# Fitting a nanobody to a helix and a strand

How can one binder satisfy a surface that mixes greasy side chains, acidic groups and exposed backbone? That is the problem posed by this site on a bacterial polymerase beta nucleotidyltransferase domain-containing protein. Covering hydrocarbon generally pays, but polar groups stripped of water need new partners.

Every structure and outcome here is computed by a predictive model rather than measured.

Target sequence: MDKSQALEKAIEYAALVSEKIKPQKIILYGSYVKGNWKEESDIDIAVIVNAIEGDFLDMEAMLYKLRRNIDDRIEPILLEENNDESGFLNEILEHGQIIYSA

Starting nanobody (VHH): EVQLVESGGGLVQPGGSLTLSCAASGFTFDDYMMAWYRQAPGKKRELVAAIFPGKNANYMDSVKGRFTISRDNAKNSVYLQMNSLRAEDTAVYYCARFMLGRDWTKSWGQGTLVTVSS

Here is the predicted structure of the unmutated complex.
């Protein structure tokens, strides 16, 4: 899958997610942003929320359920805006391609 | 009932410009992501550009720098400014609202034909 096709899938997924959970940002990252994707590459998407409402595992499960309508190569992660102990959120914000911002 | 009505299509020479319009009704326009898709003869319908409520626009690489999507929330309208048109831009252009509900189906307009030819 080329970058244009991956971006189309990411945009469609972002529309679905933004309707369901009201995120702060949705960001495409990983190989499609770095330019080193392969045919089998995942579409890596970060879903950034202000606070996780309810059960974290339920929200994560919903993100995976929602990809079924779009493309099974979508690999979503759920991140809280104010919880970046590993620095992974900062890495995504610095290098990712923002698809949606509240 | 959701209605999307496209207009502004026509015949234009390569290098020319057109502005497409989409009038929307039957839903709370400000709450929805809107998009333009196109379908060339014998091809699948493809995304051209998308615009989130009030803010972000995203473009496919094939049109980036040439096309601009915009919205006027007061007029419940979405626009596509198409510049530097090429023969490969020939297609029926559809306005779309991204759906809510059980199934991920988009609401579509009837489409407006854009022909880029000498």
């Amino acid at each position: 899958m080329d970058k244009s096709q991956a971006l189309e899938k990411a945009i469609e997924y972002a529309a679905l997610v933004s309707e369901k959970i009201k995120p702060q940002k949705i960001i495409l990252y990983g190989s499609y942003v770095k330019g080193n994707w392969k045919e089998e590459s995942d579409i890596d998407i970060a879903v950034i929320v202000n606070a996780i409402e309810g059960d974290f595992l339920d929200m994560e499960a919903m993100l995976y359920k929602l990809r079924r309508n779009i493309d099974d190569r979508i690999e979503p992660i759920l991140l809280e805006e104010n919880n970046d102990e590993s620095g992974f959120l900062n890495e995504i914000l610095e290098h990712g391609q923002i698809i949606y911002s509240a | 009932e959701v209605q999307l009505v496209e207009s502004g299509g026509g015949l234009v020479q390569p290098g020319g410009s057109l502005t497409l319009s989409c009038a929307a009704s039957g839903f709370t326009f400000d709450d929805y992501m809107m998009a333009w898709y196109r379908q060339a003869p014998g091809k699948k319908r493809e995304l051209v550009a998308a615009i989130f409520p009030g803010k972000n626009a995203n473009y496919m690489d094939s049109v980036k720098g040439r096309f601009t999507i915009s919205r006027d929330n007061a007029k419940n309208s979405v626009y596509l400014q198409m510049n530097s048109l090429r023969a490969e831009d020939t297609a029926v252009y559809y306005c779309a609202r991204f759906m809510l509900g059980r199934d991920w189906t988009k609401s579509w307009g009837q489409g407006t034909l854009v022909t880029v030819s000498s």

Numbering is sequential along each chain, with no antibody scheme applied. Every swap is in the binder and is judged against the parent sequence, the best design up to that point.

## p.Asn58Arg and p.Leu100Lys

Q: Is p.Asn58Arg with p.Leu100Lys an upgrade?

A: No, it is a large predicted downgrade. In CDR2, Asn58 rests against target Ile11 and hydrogen-bonds to the backbone of target Ile99, while Leu100 in CDR3 lies against target Glu19. With two long cations in their place, the binder cannot be placed reliably, and neither swap can be blamed alone.

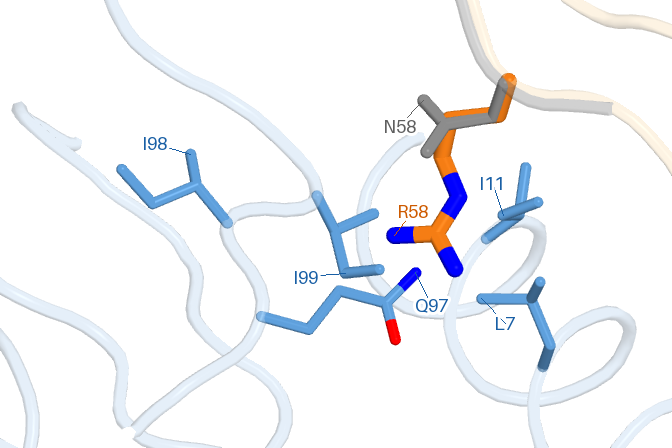
The p.Asn58Arg site beside target Leu7, Ile11 and Ile99, with the old side chain gray, the new one orange and target residues blue. Throughout, dashed lines are the polar contacts of just the one model drawn; the text counts only contacts that most of the models share.

## p.Phe52Met

Q: Does p.Phe52Met weaken binding?

A: Yes, it is predicted to. Phe52 in CDR2 spans the target's helix and strand, touching Ala14, Ala15 and Tyr100. The methionine variant's position is uncertain, but a flexible chain plausibly covers this patch less well than a flat ring.

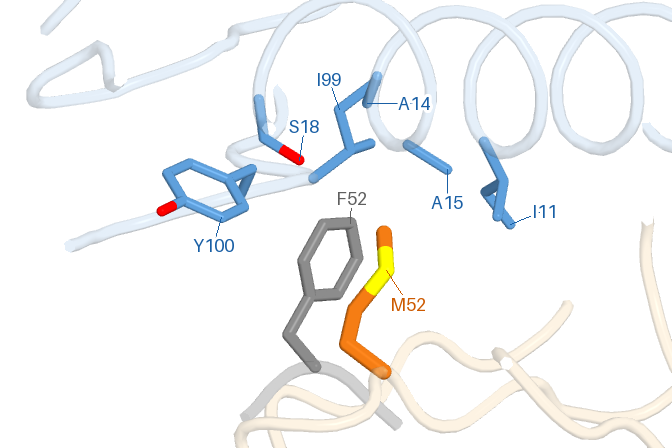
The p.Phe52Met site near target Ala14, Ala15 and Tyr100.

## p.Ala50Phe

Q: Is p.Ala50Phe likely to make the binder stickier toward the target?

A: No, it is predicted to be far less sticky. Ala50 in CDR2 only grazes target Ile11, and phenylalanine yields no dependable complex. There is probably too little room for a ring.

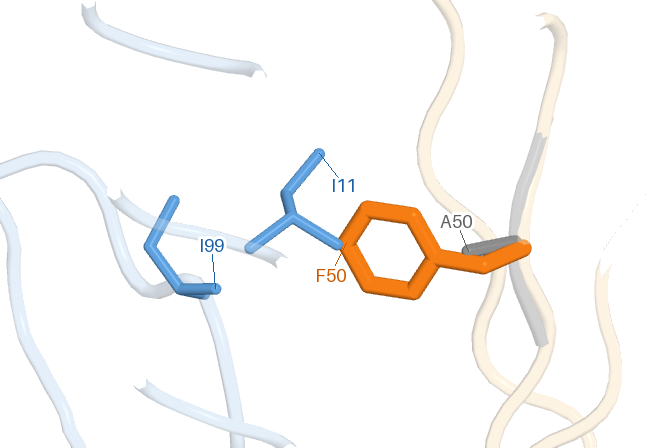
The p.Ala50Phe site near target Ile11 and Ile99.

## p.Phe52Leu

Q: Does binding rise after p.Phe52Leu?

A: No, predicted binding falls. The ring that touches target Ala14, Ala15 and Tyr100 is gone, and leucine's contacts cannot be assigned with confidence. Since methionine also falls short, hydrophobicity alone seems insufficient here.

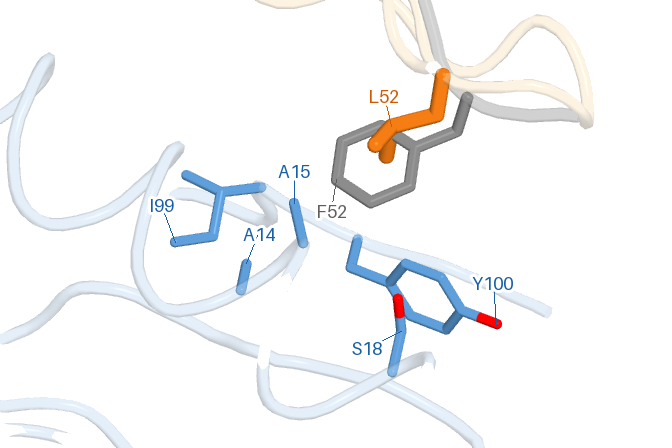
The p.Phe52Leu site with target Ala14, Ala15 and Tyr100.

## p.Gly54Asn and p.Trp104Ser

Q: How is binding affected by p.Gly54Asn with p.Trp104Ser?

A: Positively, by a large predicted margin, and both swaps enter the parent sequence. Gly54 in CDR2 has no lasting partner, whereas Asn54 hydrogen-bonds to the backbone of target Ser101. In CDR3, Trp104 lies against target Leu16, Asn69 and Ile70, while serine merely brushes Asn69. Binder Phe52 also gains contact with target Ile99, and binder Asn56 with target Ser101. Closer engagement of the strand may explain the gain, but either swap could be responsible.

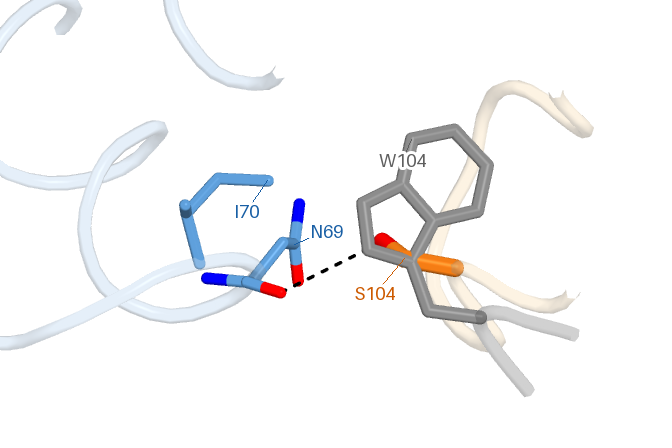
The p.Trp104Ser site beside target Asn69 and Ile70.

## p.Asn58Phe and p.Phe98Arg

Q: Do p.Asn58Phe and p.Phe98Arg weaken the interaction between binder and target?

A: Yes, the modelled interaction weakens greatly, leaving no trustworthy arrangement. A phenylalanine side chain cannot reproduce Asn58's hydrogen bond to target Ile99. Phe98 in CDR3 leans on target Glu12, so arginine might seem a natural partner, but any charge attraction fails to rescue the pair.

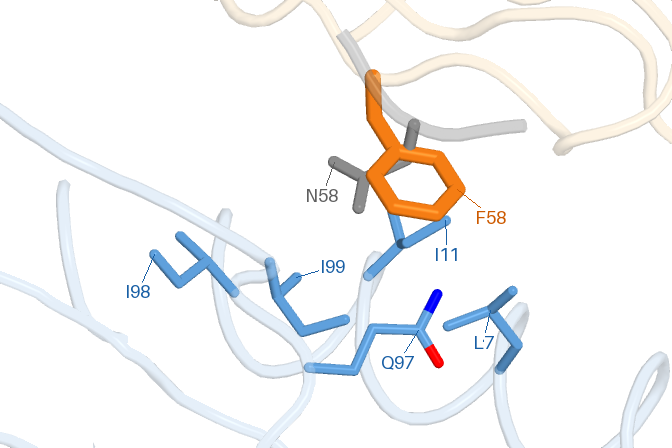
The p.Asn58Phe site near target Leu7, Ile11 and Ile99.

## p.Tyr59Lys

Q: Is p.Tyr59Lys an upgrade?

A: No, the prediction is a steep downgrade. Tyr59 in CDR2 just skims target Leu7, lysine finds no steady partner, and binder Asn56 loses its packing against target Ser101. These small changes hardly explain the drop, although the tyrosine may support the loop's shape.

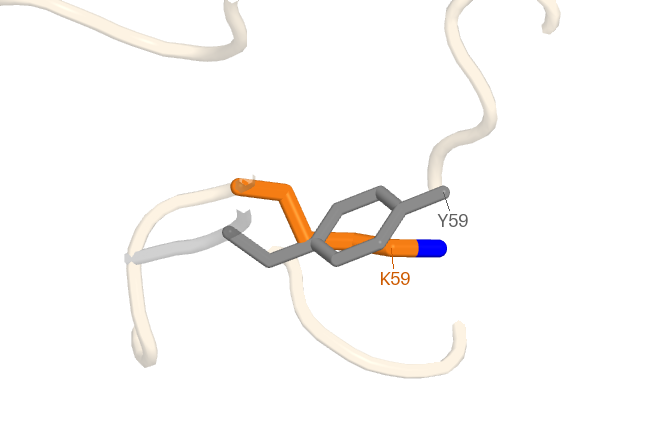
The p.Tyr59Lys site, with no target residue close enough to draw.

## p.Ala50Asp and p.Asn58His

Q: Does p.Ala50Asp with p.Asn58His weaken binding?

A: Yes, predicted binding drops sharply, and the new contacts are uncertain. Both original residues sit by target Ile11. Aspartate may bury a charge against that hydrocarbon, while histidine may miss Asn58's bond to the backbone of target Ile99.

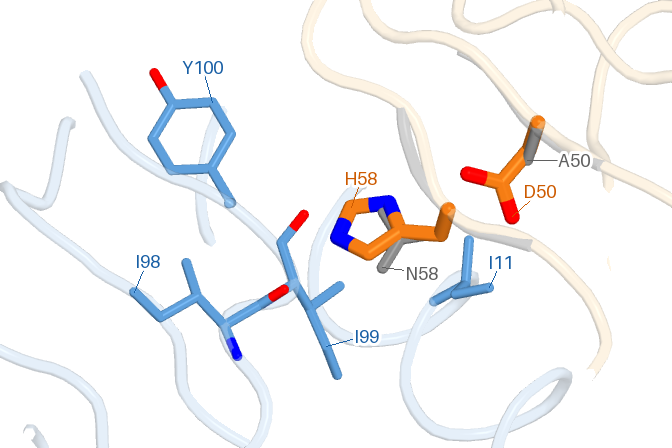
The p.Asn58His and p.Ala50Asp sites with target Ile11, Ile98, Ile99 and Tyr100.

## p.Asn56His and p.Asn58Leu

Q: Are p.Asn56His and p.Asn58Leu likely to make the binder stickier?

A: No, it is expected to be much less sticky, and no convincing complex emerges. These CDR2 asparagines bond to the target backbone at Ser101 and Ile99, respectively. Their compact amides can both donate and accept hydrogen bonds, which suits an exposed strand. Leucine's side chain can do neither, and histidine changes the geometry.

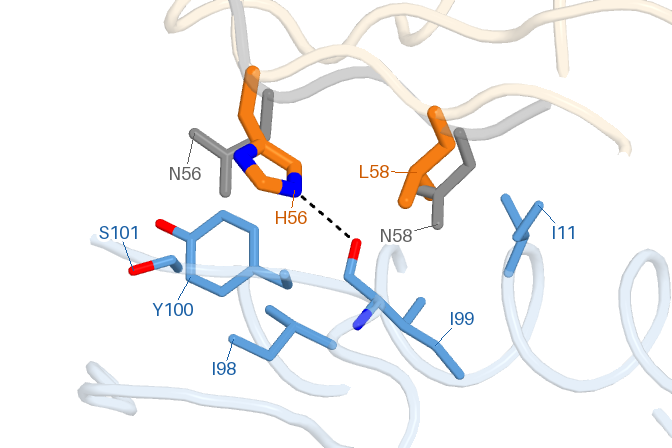
The p.Asn58Leu and p.Asn56His sites near target Ile11, Ile99 and Ser101.

## p.Lys55Gly and p.Met99Asp

Q: Does binding rise after p.Lys55Gly and p.Met99Asp?

A: Yes, predicted binding rises, and both swaps carry forward. Neither position, in CDR2 and CDR3 respectively, holds a target contact before or after. Elsewhere, binder Asp103 settles against target Asn69, and framework Met60 leaves target Ser4. The contacts offer no clear cause, though altered loop shape is possible.

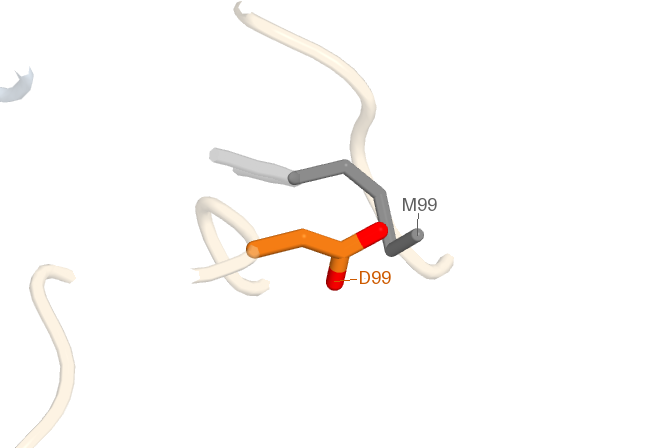
The p.Met99Asp site, with no target residue near enough to show.

## p.Asn54Val and p.Gly101Leu

Q: How is binding affected by p.Asn54Val with p.Gly101Leu?

A: Very negatively in the prediction, which cannot settle on a placement. Valine's side chain cannot make Asn54's hydrogen bond to target Ser101. In CDR3, Gly101 lightly touches target Leu16 and Lys20, where leucine might fit poorly. The two effects cannot be separated.

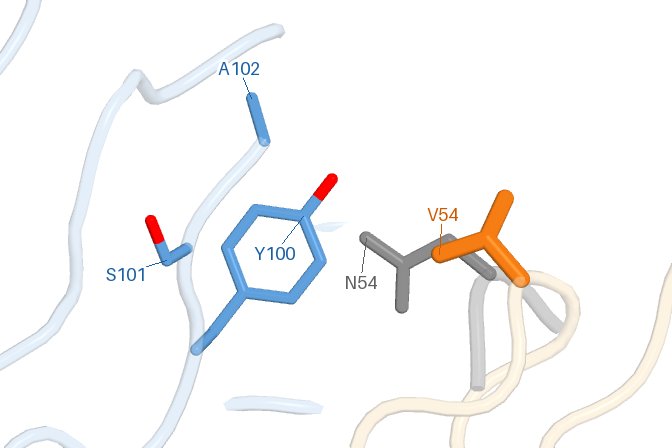
The p.Asn54Val site beside target Tyr100, Ser101 and Ala102.

## p.Asp31Thr and p.Asp103Thr

Q: Do p.Asp31Thr and p.Asp103Thr weaken the interaction?

A: No, the computed interaction tightens, and this variant becomes the parent sequence. Position 31 in CDR1 has no stable target contact either way. In CDR3, Thr103 touches target Asn69 more lightly than aspartate does, while binder Met60 regains target Ser4. Shedding negative charge may help against a glutamate-rich helix, but the contacts do not establish this.

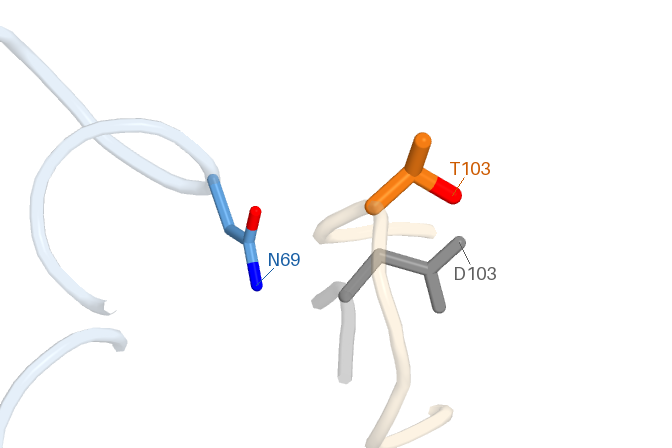
The p.Asp103Thr site beside target Asn69.

## p.Ala50Ile and p.Leu100Phe

Q: Is p.Ala50Ile with p.Leu100Phe an upgrade?

A: No, it is a major predicted downgrade. Ile50 meets target Ile11 more fully than alanine does, and Phe100 keeps leucine's contacts with target Ala15, Leu16 and Glu19. However, binder Met33 shifts from target Ile11 to Glu19, framework Tyr37 moves its hydrogen bond from target Glu8 to Glu12, and binder Phe52 loses target Ala14. The added bulk seems to disturb the surrounding fit.

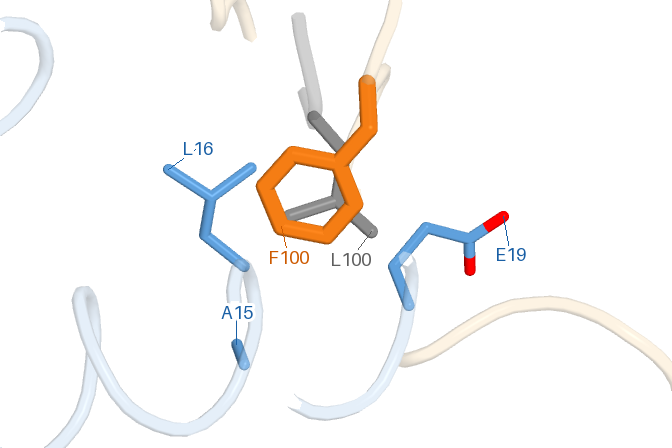
The p.Leu100Phe site with target Ala15, Leu16 and Glu19.

## p.Met33Ile and p.Thr103Gly

Q: Does p.Met33Ile with p.Thr103Gly weaken binding?

A: No, predicted binding looks about the same, so the parent sequence stays. Met33 in CDR1 touches target Ile11 and Ala15, and isoleucine keeps only Ile11. Binder position 103 still grazes target Asn69. Framework Leu47 gains target Ser4 and replaces binder Met60 against target Leu7, while binder Phe52 reaches target Ile11. Gains and losses may cancel.

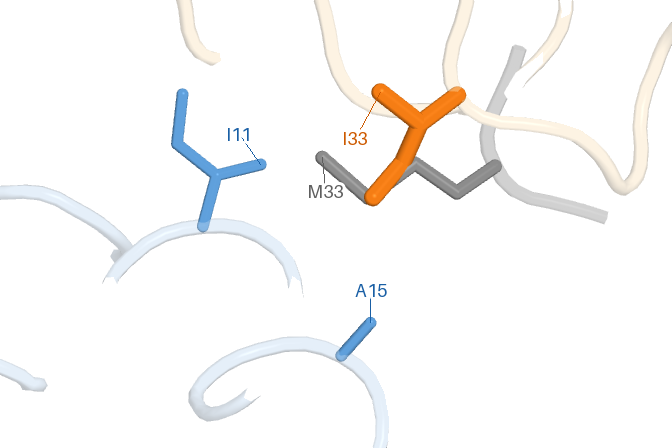
The p.Met33Ile site near target Ile11 and Ala15.

## p.Met33Thr

Q: Is p.Met33Thr likely to make the binder stickier?

A: Yes, it is predicted to be stickier, and the swap is kept. Threonine gives up target Ile11 and only brushes Ala15. Meanwhile, binder Phe52 gains target Ile11, the backbone of binder Gly101 hydrogen-bonds to target Glu19, and binder Thr103 bonds to the backbone of target Glu12. Being smaller than methionine or isoleucine, threonine may let neighbouring loops settle closer.

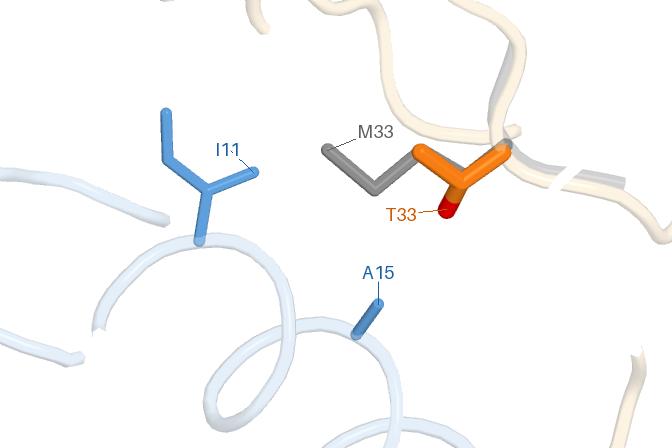
The p.Met33Thr site with target Ile11 and Ala15.

## p.Gly101Glu

Q: Does binding rise after p.Gly101Glu?

A: No, predicted binding stays roughly flat, and the swap is not kept. A salt bridge to target Lys20 replaces glycine's backbone bond to target Glu19. Binder Phe98 gains target Ala15, while binder Leu100 loses target Glu19. It looks like an even trade.

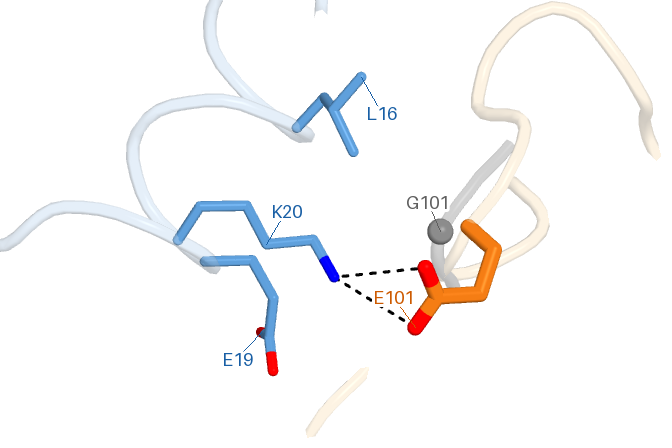
The p.Gly101Glu site near target Leu16, Glu19 and Lys20.

## The overall best design

The top-ranked variant carries p.Asp31Thr, p.Met33Thr, p.Gly54Asn, p.Lys55Gly, p.Met99Asp, p.Asp103Thr and p.Trp104Ser. Its interface is confidently modelled, and its predicted binding is far better than the starting nanobody's.

Final sequence: EVQLVESGGGLVQPGGSLTLSCAASGFTFDTYTMAWYRQAPGKKRELVAAIFPNGNANYMDSVKGRFTISRDNAKNSVYLQMNSLRAEDTAVYYCARFDLGRTSTKSWGQGTLVTVSS

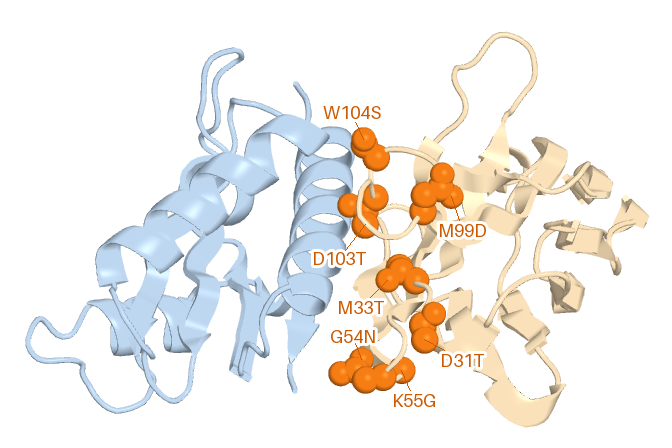
The whole final complex, with the target pale blue, the binder pale orange and side chains that differ from the start as orange spheres.

## What this target wants from a binder

Along the target strand, the predictions favor compact amides: binder Asn54 and Asn56 bond to the backbone of target Ser101, and binder Asn58 to that of target Ile99. Between strand and helix, they favor the ring of binder Phe52 over methionine or leucine, with small residues at binder positions 33 and 50.

Along the helix, the favored design combines packing with polar contacts. Binder Leu47, Met60, Phe98 and Leu100 supply nonpolar surface, while binder Tyr37, Gly101 and Thr103 hydrogen-bond to target Glu8, Glu19 and Glu12, respectively. Salt bridges, not tested by any swap, join binder Asp61 to target Lys3 and binder Lys106 to target Glu12. Nearby, the small binder Ser104 bonds to the backbone of target Asn69.

The predictions argue against enlarging binder Ala50, putting lysine in place of binder Tyr59, or replacing the strand-facing asparagines, although those asparagines are only ever replaced in paired swaps. An extra contact or salt bridge need not improve predicted binding, so each swap is best judged by its effect on the whole interface.